The target was the GST C-terminal domain of maleylpyruvate isomerase from Ralstonia sp. The site was a largely helical surface, with aromatic and aliphatic side chains bordered by charged ones, and the binder was a nanobody.

Target sequence: DADGRQRVRALAAIVGCDIHPINNRRILEYLRKTFGADEAAINAWCGTWISAGFDAYEALLAVDPKRGRYSFGDTPTLADCYLVPQVESARRFQVDLTPYPLIRAVDAACGELDAFRRAAPAAQPDSA

Starting nanobody: QVQLVESGGGSVQAGGSLRLSCAASGVTFRTLFLGWFRQAPGKQREFVAAILLRPGLTYYADSVKGRFTITRDNAKNTMYLQMDSLKPEDTAVYYCNAGDVSRGGDLEQYWGQGTQVTVSS

Co-folded model of the target and the binder:
């Protein structure tokens, strides 16, 4: 419904508008080349913005009465499509995810779908 | 939109000190850094110092390390550049700078009008 679509868009926007653009390669290269930031500084930068976004995301999950197995209800939505890659980036930048049990639960649930879909036939065209 | 107004420039003898101020308005969550660049006559604009607003890390060009200090007063939305042990080579127009990120991930930069610093021997 319209309320649910707005909720899904809000969750997706945290990742897509508030984290991803700040940590893209163009921004990271500017920090490296113009300011001389080293890799530790780049990781700290990325982690700062990921943690800020996840704080908001976790808080929204915690107060949503329609929260289910995924970010909104029991069916994956666009919000989960943004969240899962961001959790992988968070692990790559060594962000402590301990404060985000709801995000971790949603990521784990989405991972079961990915593992199931990865088990789908890896049919490639045979040389005929 | 970020707006930046510099002040505090002037003339000083070598070895002296000056403190530049940059009043910043329109700073938002998307404002990534504030900084200072300078341009001497006949030269390209060059990086001097910057502060990443989160987590507050500071960076300096090699030519000013140990002599210049960048700080920020969040309550006043003002950034400062303390310039000590000034040399004639520091003579330039100093520009306050801010970098914002658009929703599309583009770095958008804003500049003040510049303030002249002149260091005489």

Residues are numbered sequentially along each chain, not by an antibody scheme. However plausible, the structures and binding effects described here were predicted, not measured. Each design was made from, and compared with, the best so far, called the reference.

## Design 1: F33Y+L52Y+R103Q

Binder F33 lay against target Y30 and F35, L52 against target F35 and W45, and R103 grazed target C17 and P21. Predicted binding was weaker with these mutations, and the starting reference stood. No reliable pose emerged, but the added hydroxyls may have been costly to bury among aromatic rings.

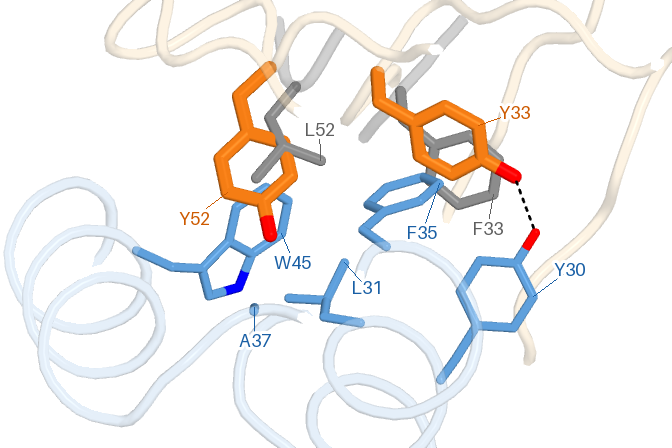
L52Y and F33Y beside target Y30, F35 and W45, with old side chains gray, new ones orange and target residues blue. Here and below, any dashes link polar atoms that lie close in one sampled model; a bond that most other predictions lack is treated as absent in the text.

## Design 2: F29L+R30S+L107R

Binder F29 touched target W49, and L107 touched target I27 and Y30. Binder R30 hydrogen-bonded to the backbone of target C17 and formed a salt bridge with target D18. The combination was predicted to weaken binding greatly. The pose was uncertain, leaving lost polar bonds and a charge on a hydrophobic patch as possible causes.

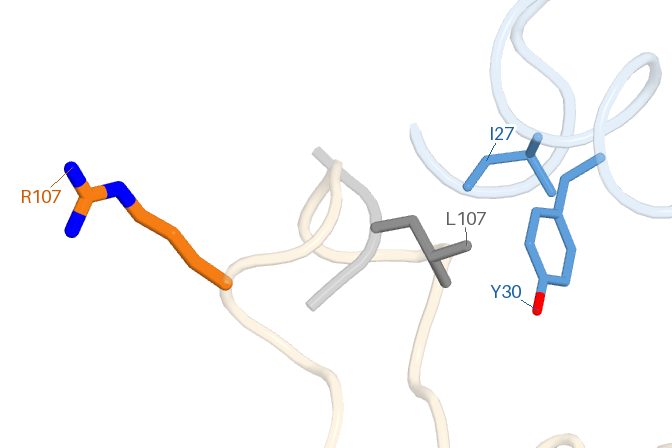
L107R, laid onto the earlier design's pose, with target I27 and Y30.

## Design 3: L32I+L57I+G105T

Binder L32 sat among target I22, I27 and W45, L57 brushed target A41, and the G105 backbone hydrogen-bonded to target N24 and R26. Predicted binding was about the same, so the reference stayed. Binder I32 kept leucine's partners, as suits an isomer, while I57 had no stable contact. Binder T105 lost the R26 bond but reached target P21, perhaps an even exchange.

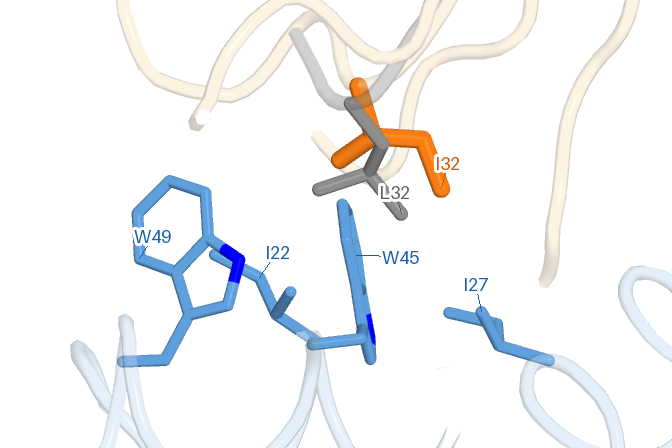
L32I among target I22, I27, W45 and W49.

## Design 4: G105M

Binder G105, the CDR3 residue bonded to target N24 and R26, was mutated alone. This was expected neither to help nor to hurt, and was not kept. Methionine held the N24 bond, lost the other, and met target P21 as binder V101 left it, so it probably replaced existing packing.

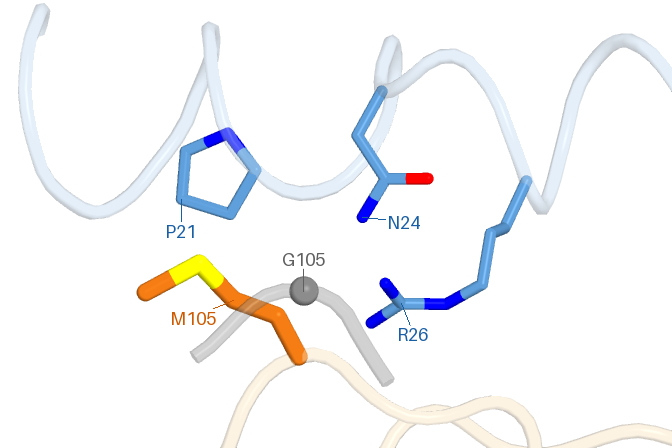
G105M near target P21, N24 and R26.

## Design 5: A50G+R54L+Y59T

In the binder's CDR2, A50 contacted target F35, R54 lay on target W49, and Y59 covered target F35 and A37. Together the mutations were expected to hurt binding. The complex could not be modelled reliably, but three smaller side chains may have left the target's rings less covered.

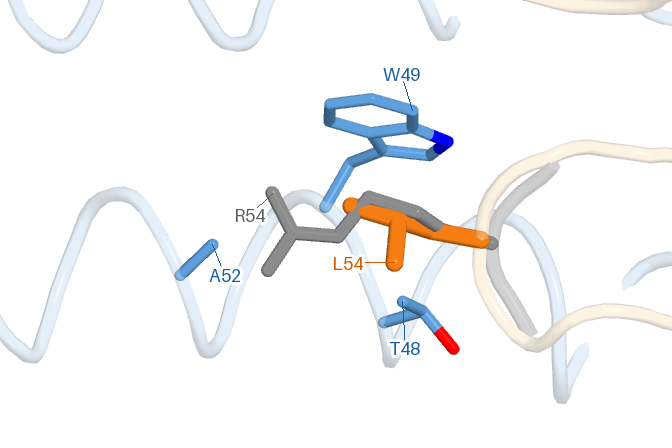
R54L beside target T48, W49 and A52.

## Design 6: Y59F

This mutation removed only the hydroxyl of binder Y59, whose ring rested on target F35 and A37. Predicted binding was stronger, and the design became the reference. Binder F59 kept both partners and, along with L57, settled against target A41, although binder R30 lost its salt bridge to target D18. A wholly nonpolar ring probably suited this patch because it had no hydroxyl to strip of water.

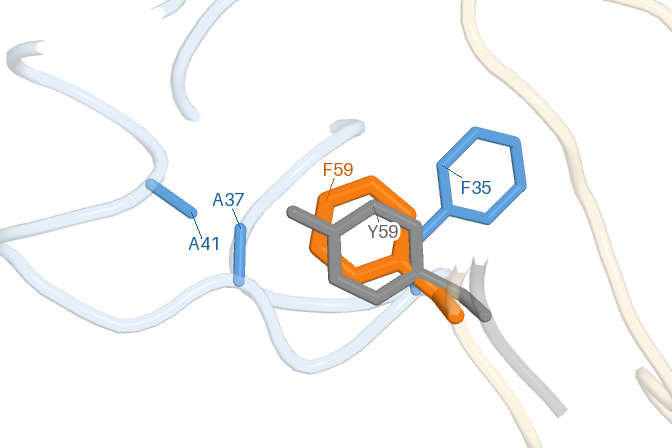
Y59F against target F35, A37 and A41.

## Design 7: R54G+F59Y+G104S

Binder R54 leaned on target W49, F59 spanned target F35, A37 and A41, and the G104 backbone bonded to target R26. The set was predicted to weaken binding. The restored tyrosine lost A41, G54 and S104 only skimmed the target, and binder F47 left target T34. Undoing Y59F probably contributed, as may the loss of arginine's packing on tryptophan.

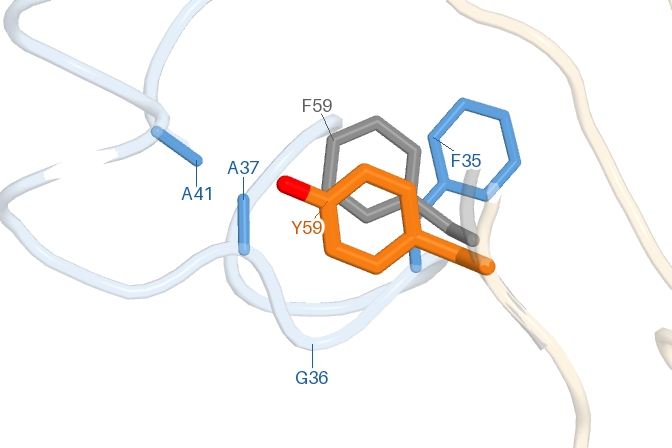
F59Y with target F35, G36, A37 and A41.

## Design 8: R54P+F59Y+D106G

Binder R54 and F59 had the contacts just described, and D106 formed a salt bridge with target R26. Predicted binding was again weaker. Binder P54 met target T48 and W49, and Y59 kept the phenylalanine's partners. In CDR3, however, the salt bridge vanished, G104 lost its bond to R26, and L107 left target I27. That loosening and the returning hydroxyl may have shared the cost.

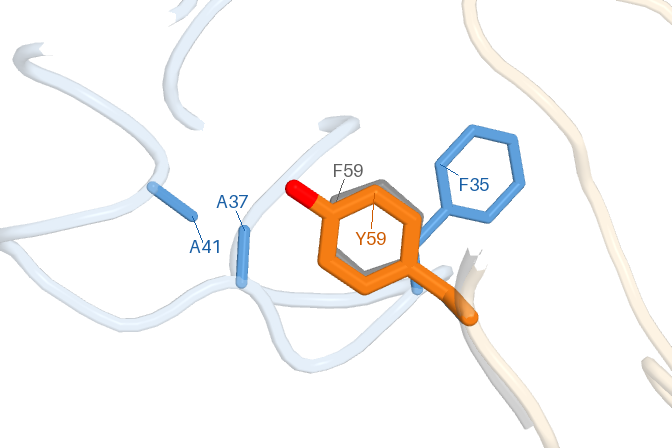
F59Y beside target F35, A37 and A41.

## Design 9: F29P+L57I+Q109D

Binder F29 now only grazed target W49, L57 touched target A41, and Q109 both rested on and hydrogen-bonded to target Y30. Predicted binding hardly changed, and the reference stood. Binder P29 and I57 matched the old contacts, while the shorter D109 scarcely reached Y30. That hydrogen bond was apparently either dispensable or compensated.

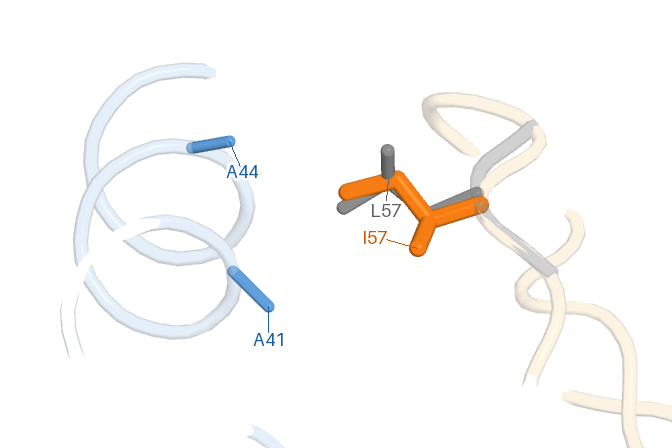
L57I near target A41 and A44.

## Design 10: L32T+L57P+L107Y

Three binder leucines were replaced: L32 on target I22, I27 and W45, L57 on target A41, and L107 on target I27 and Y30. This was expected to hurt binding severely. No dependable pose showed why. A polar threonine in a nonpolar site, a backbone-restricting proline or a bulky tyrosine could each have contributed.

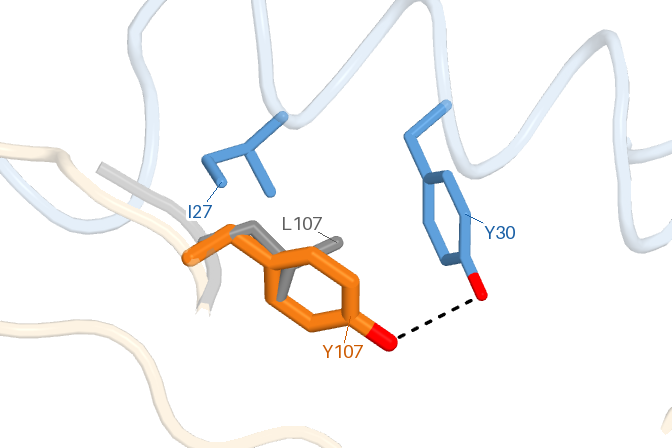
L107Y with target I27 and Y30.

## Design 11: A50N+L57P+R103I

Binder A50 abutted target F35, L57 met target A41, and R103 brushed target P21. Predicted binding was much weaker. Binder N50 still touched F35 and I103 remained marginal, but P57 had no lasting contact and Q109 stopped packing against target Y30. An amide pressed against a nonpolar ring, or a proline distorting CDR2, was a plausible cause.

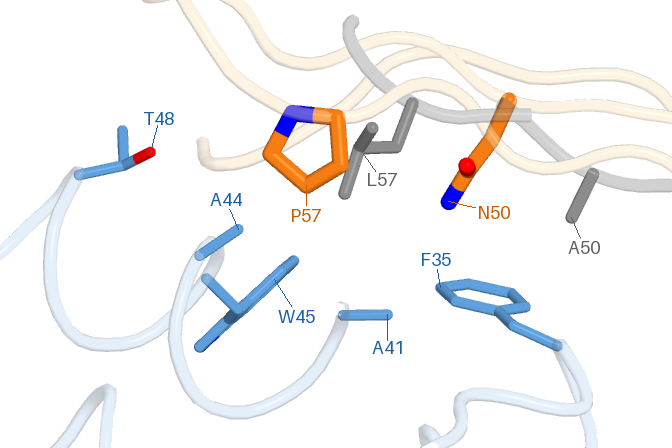
L57P and A50N near target F35, A41, A44 and W45.

## Design 12: G105L

Leucine replaced binder G105, whose backbone bonded to target N24 and R26. Predicted binding was essentially unchanged, and glycine was retained. The leucine reached target P21, and binder L32 gained target W49. Both backbone bonds disappeared, however, along with neighbouring CDR3 contacts to target P21, R26 and I27. Gains and losses seemingly cancelled.

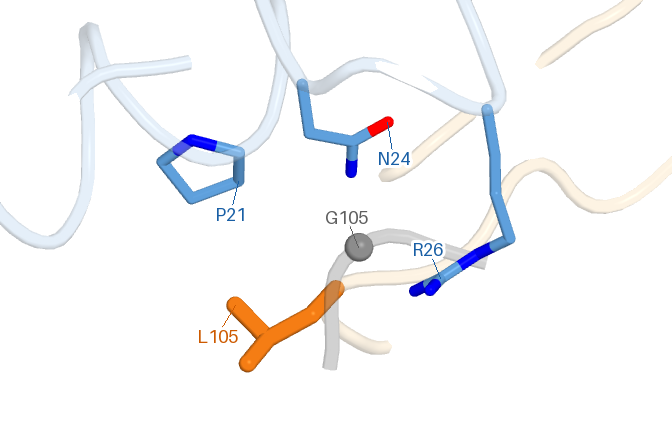
G105L beside target P21, N24 and R26.

## Design 13: F33W

Binder F33, in CDR1, lay against target Y30 and F35. Enlarging it was predicted to leave binding about the same, so the reference stayed. Tryptophan kept both partners and added target L31, while binder G104 lost its bond to target R26. The site appeared to accommodate the larger ring without net benefit.

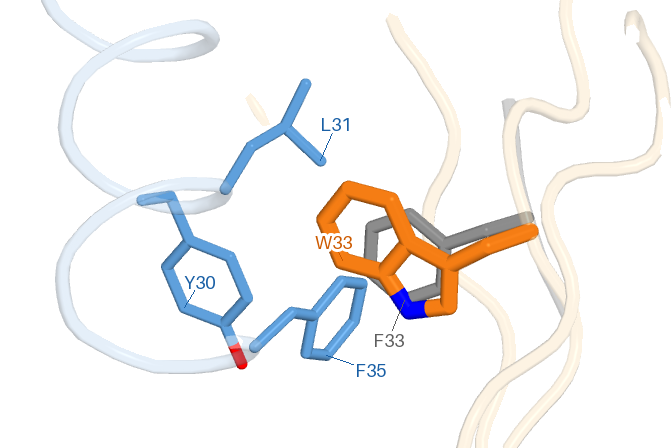
F33W against target Y30, L31 and F35.

## Design 14: L32R+F33W+Q109E

Binder L32 contacted target I22, I27 and W45, F33 met target Y30 and F35, and Q109 bonded to Y30. The combination was predicted to strengthen binding and became the reference. Binder R32 exchanged target I27 for W49, W33 added target L31 and W45, and E109 kept its hold on Y30. Binder R54 gained target T48, although CDR3 shed contacts with target P21, R26 and I27.

Arginine can lay its long chain and flat, charged tip against tryptophans, which may have helped here. F33W alone had been neutral, so the gain probably required at least one of its companions.

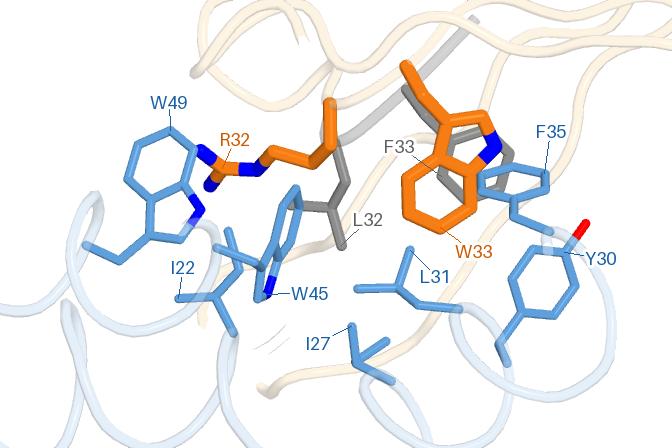
L32R and F33W among target I22, Y30, L31, F35, W45 and W49.

## Design 15: P55Q+S102T+L107I

Binder P55 touched target A44, S102 had no stable partner, and L107 now rested only on target Y30. These mutations were expected to help binding, and all were carried into the new reference. Binder Q55 lay against target W45 and T48 and hydrogen-bonded to T48, which binder R54 released. Binder I107 regained target I27, while T102 stayed unengaged. The new bond and restored packing were likely contributors, though neither was tested alone.

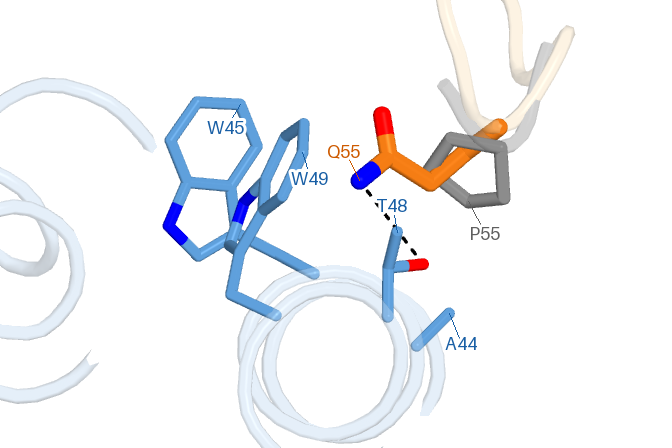
P55Q near target A44, W45, T48 and W49.

## Design 16: R32V+A50P+F59Y

Binder R32 spanned target I22, W45 and W49, A50 touched target F35, and F59 covered target F35, A37 and A41. Predicted binding was far weaker. Binder V32 lost I22, P50 still met F35, and Y59 kept only A41, although binder F37 and Q55 gained target F35 and A44, respectively. Valine's shorter reach, strain from proline and the restored hydroxyl may all have mattered.

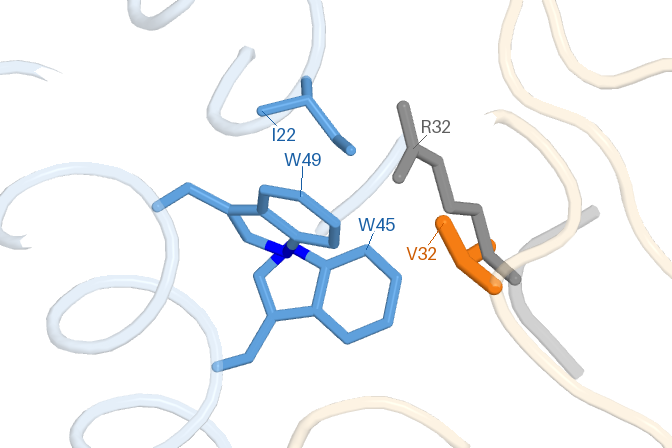
R32V with target I22, W45 and W49.

## What the predictions favored

Design 15 was the best overall, with predicted binding far stronger than at the start and a confidently modelled interface. It carried L32R+F33W+P55Q+Y59F+S102T+L107I+Q109E.

Final nanobody: QVQLVESGGGSVQAGGSLRLSCAASGVTFRTRWLGWFRQAPGKQREFVAAILLRQGLTFYADSVKGRFTITRDNAKNTMYLQMDSLKPEDTAVYYCNAGDVTRGGDIEEYWGQGTQVTVSS

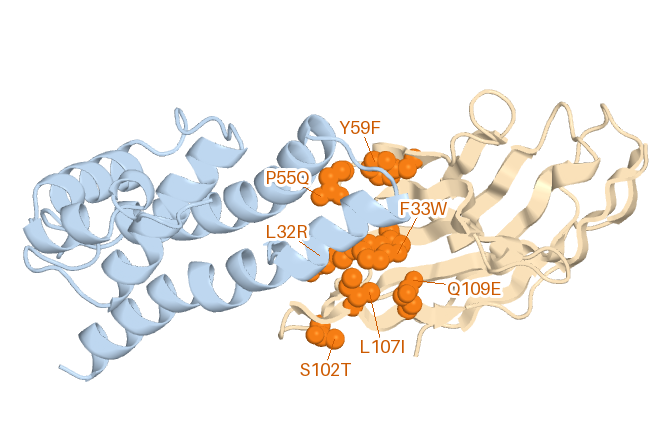
The final complex, with the target pale blue, the binder pale orange and side chains that differ from the start as orange spheres.

The predictions favored largely nonpolar cover for target Y30 and F35: phenylalanine or tryptophan at binder position 33, alanine at 50, leucine at 52 and an aliphatic residue at 107, flanked by framework F37 and F47. The clearest preference, shown by a single mutation, was phenylalanine over tyrosine at 59.

Around target W45, T48 and W49, the favored binder placed long side chains with polar tips: R32, R54 and Q55. Binder D106 paired with target R26, and E109 bonded to target Y30. Support for these choices came only from combined mutations.

Larger residues at binder position 105 brought no predicted gain. The changes to avoid, also judged from combinations, were added polarity at 33, 50, 52 or 107, proline at 50 or 57, and short side chains at 32, 54 or 106.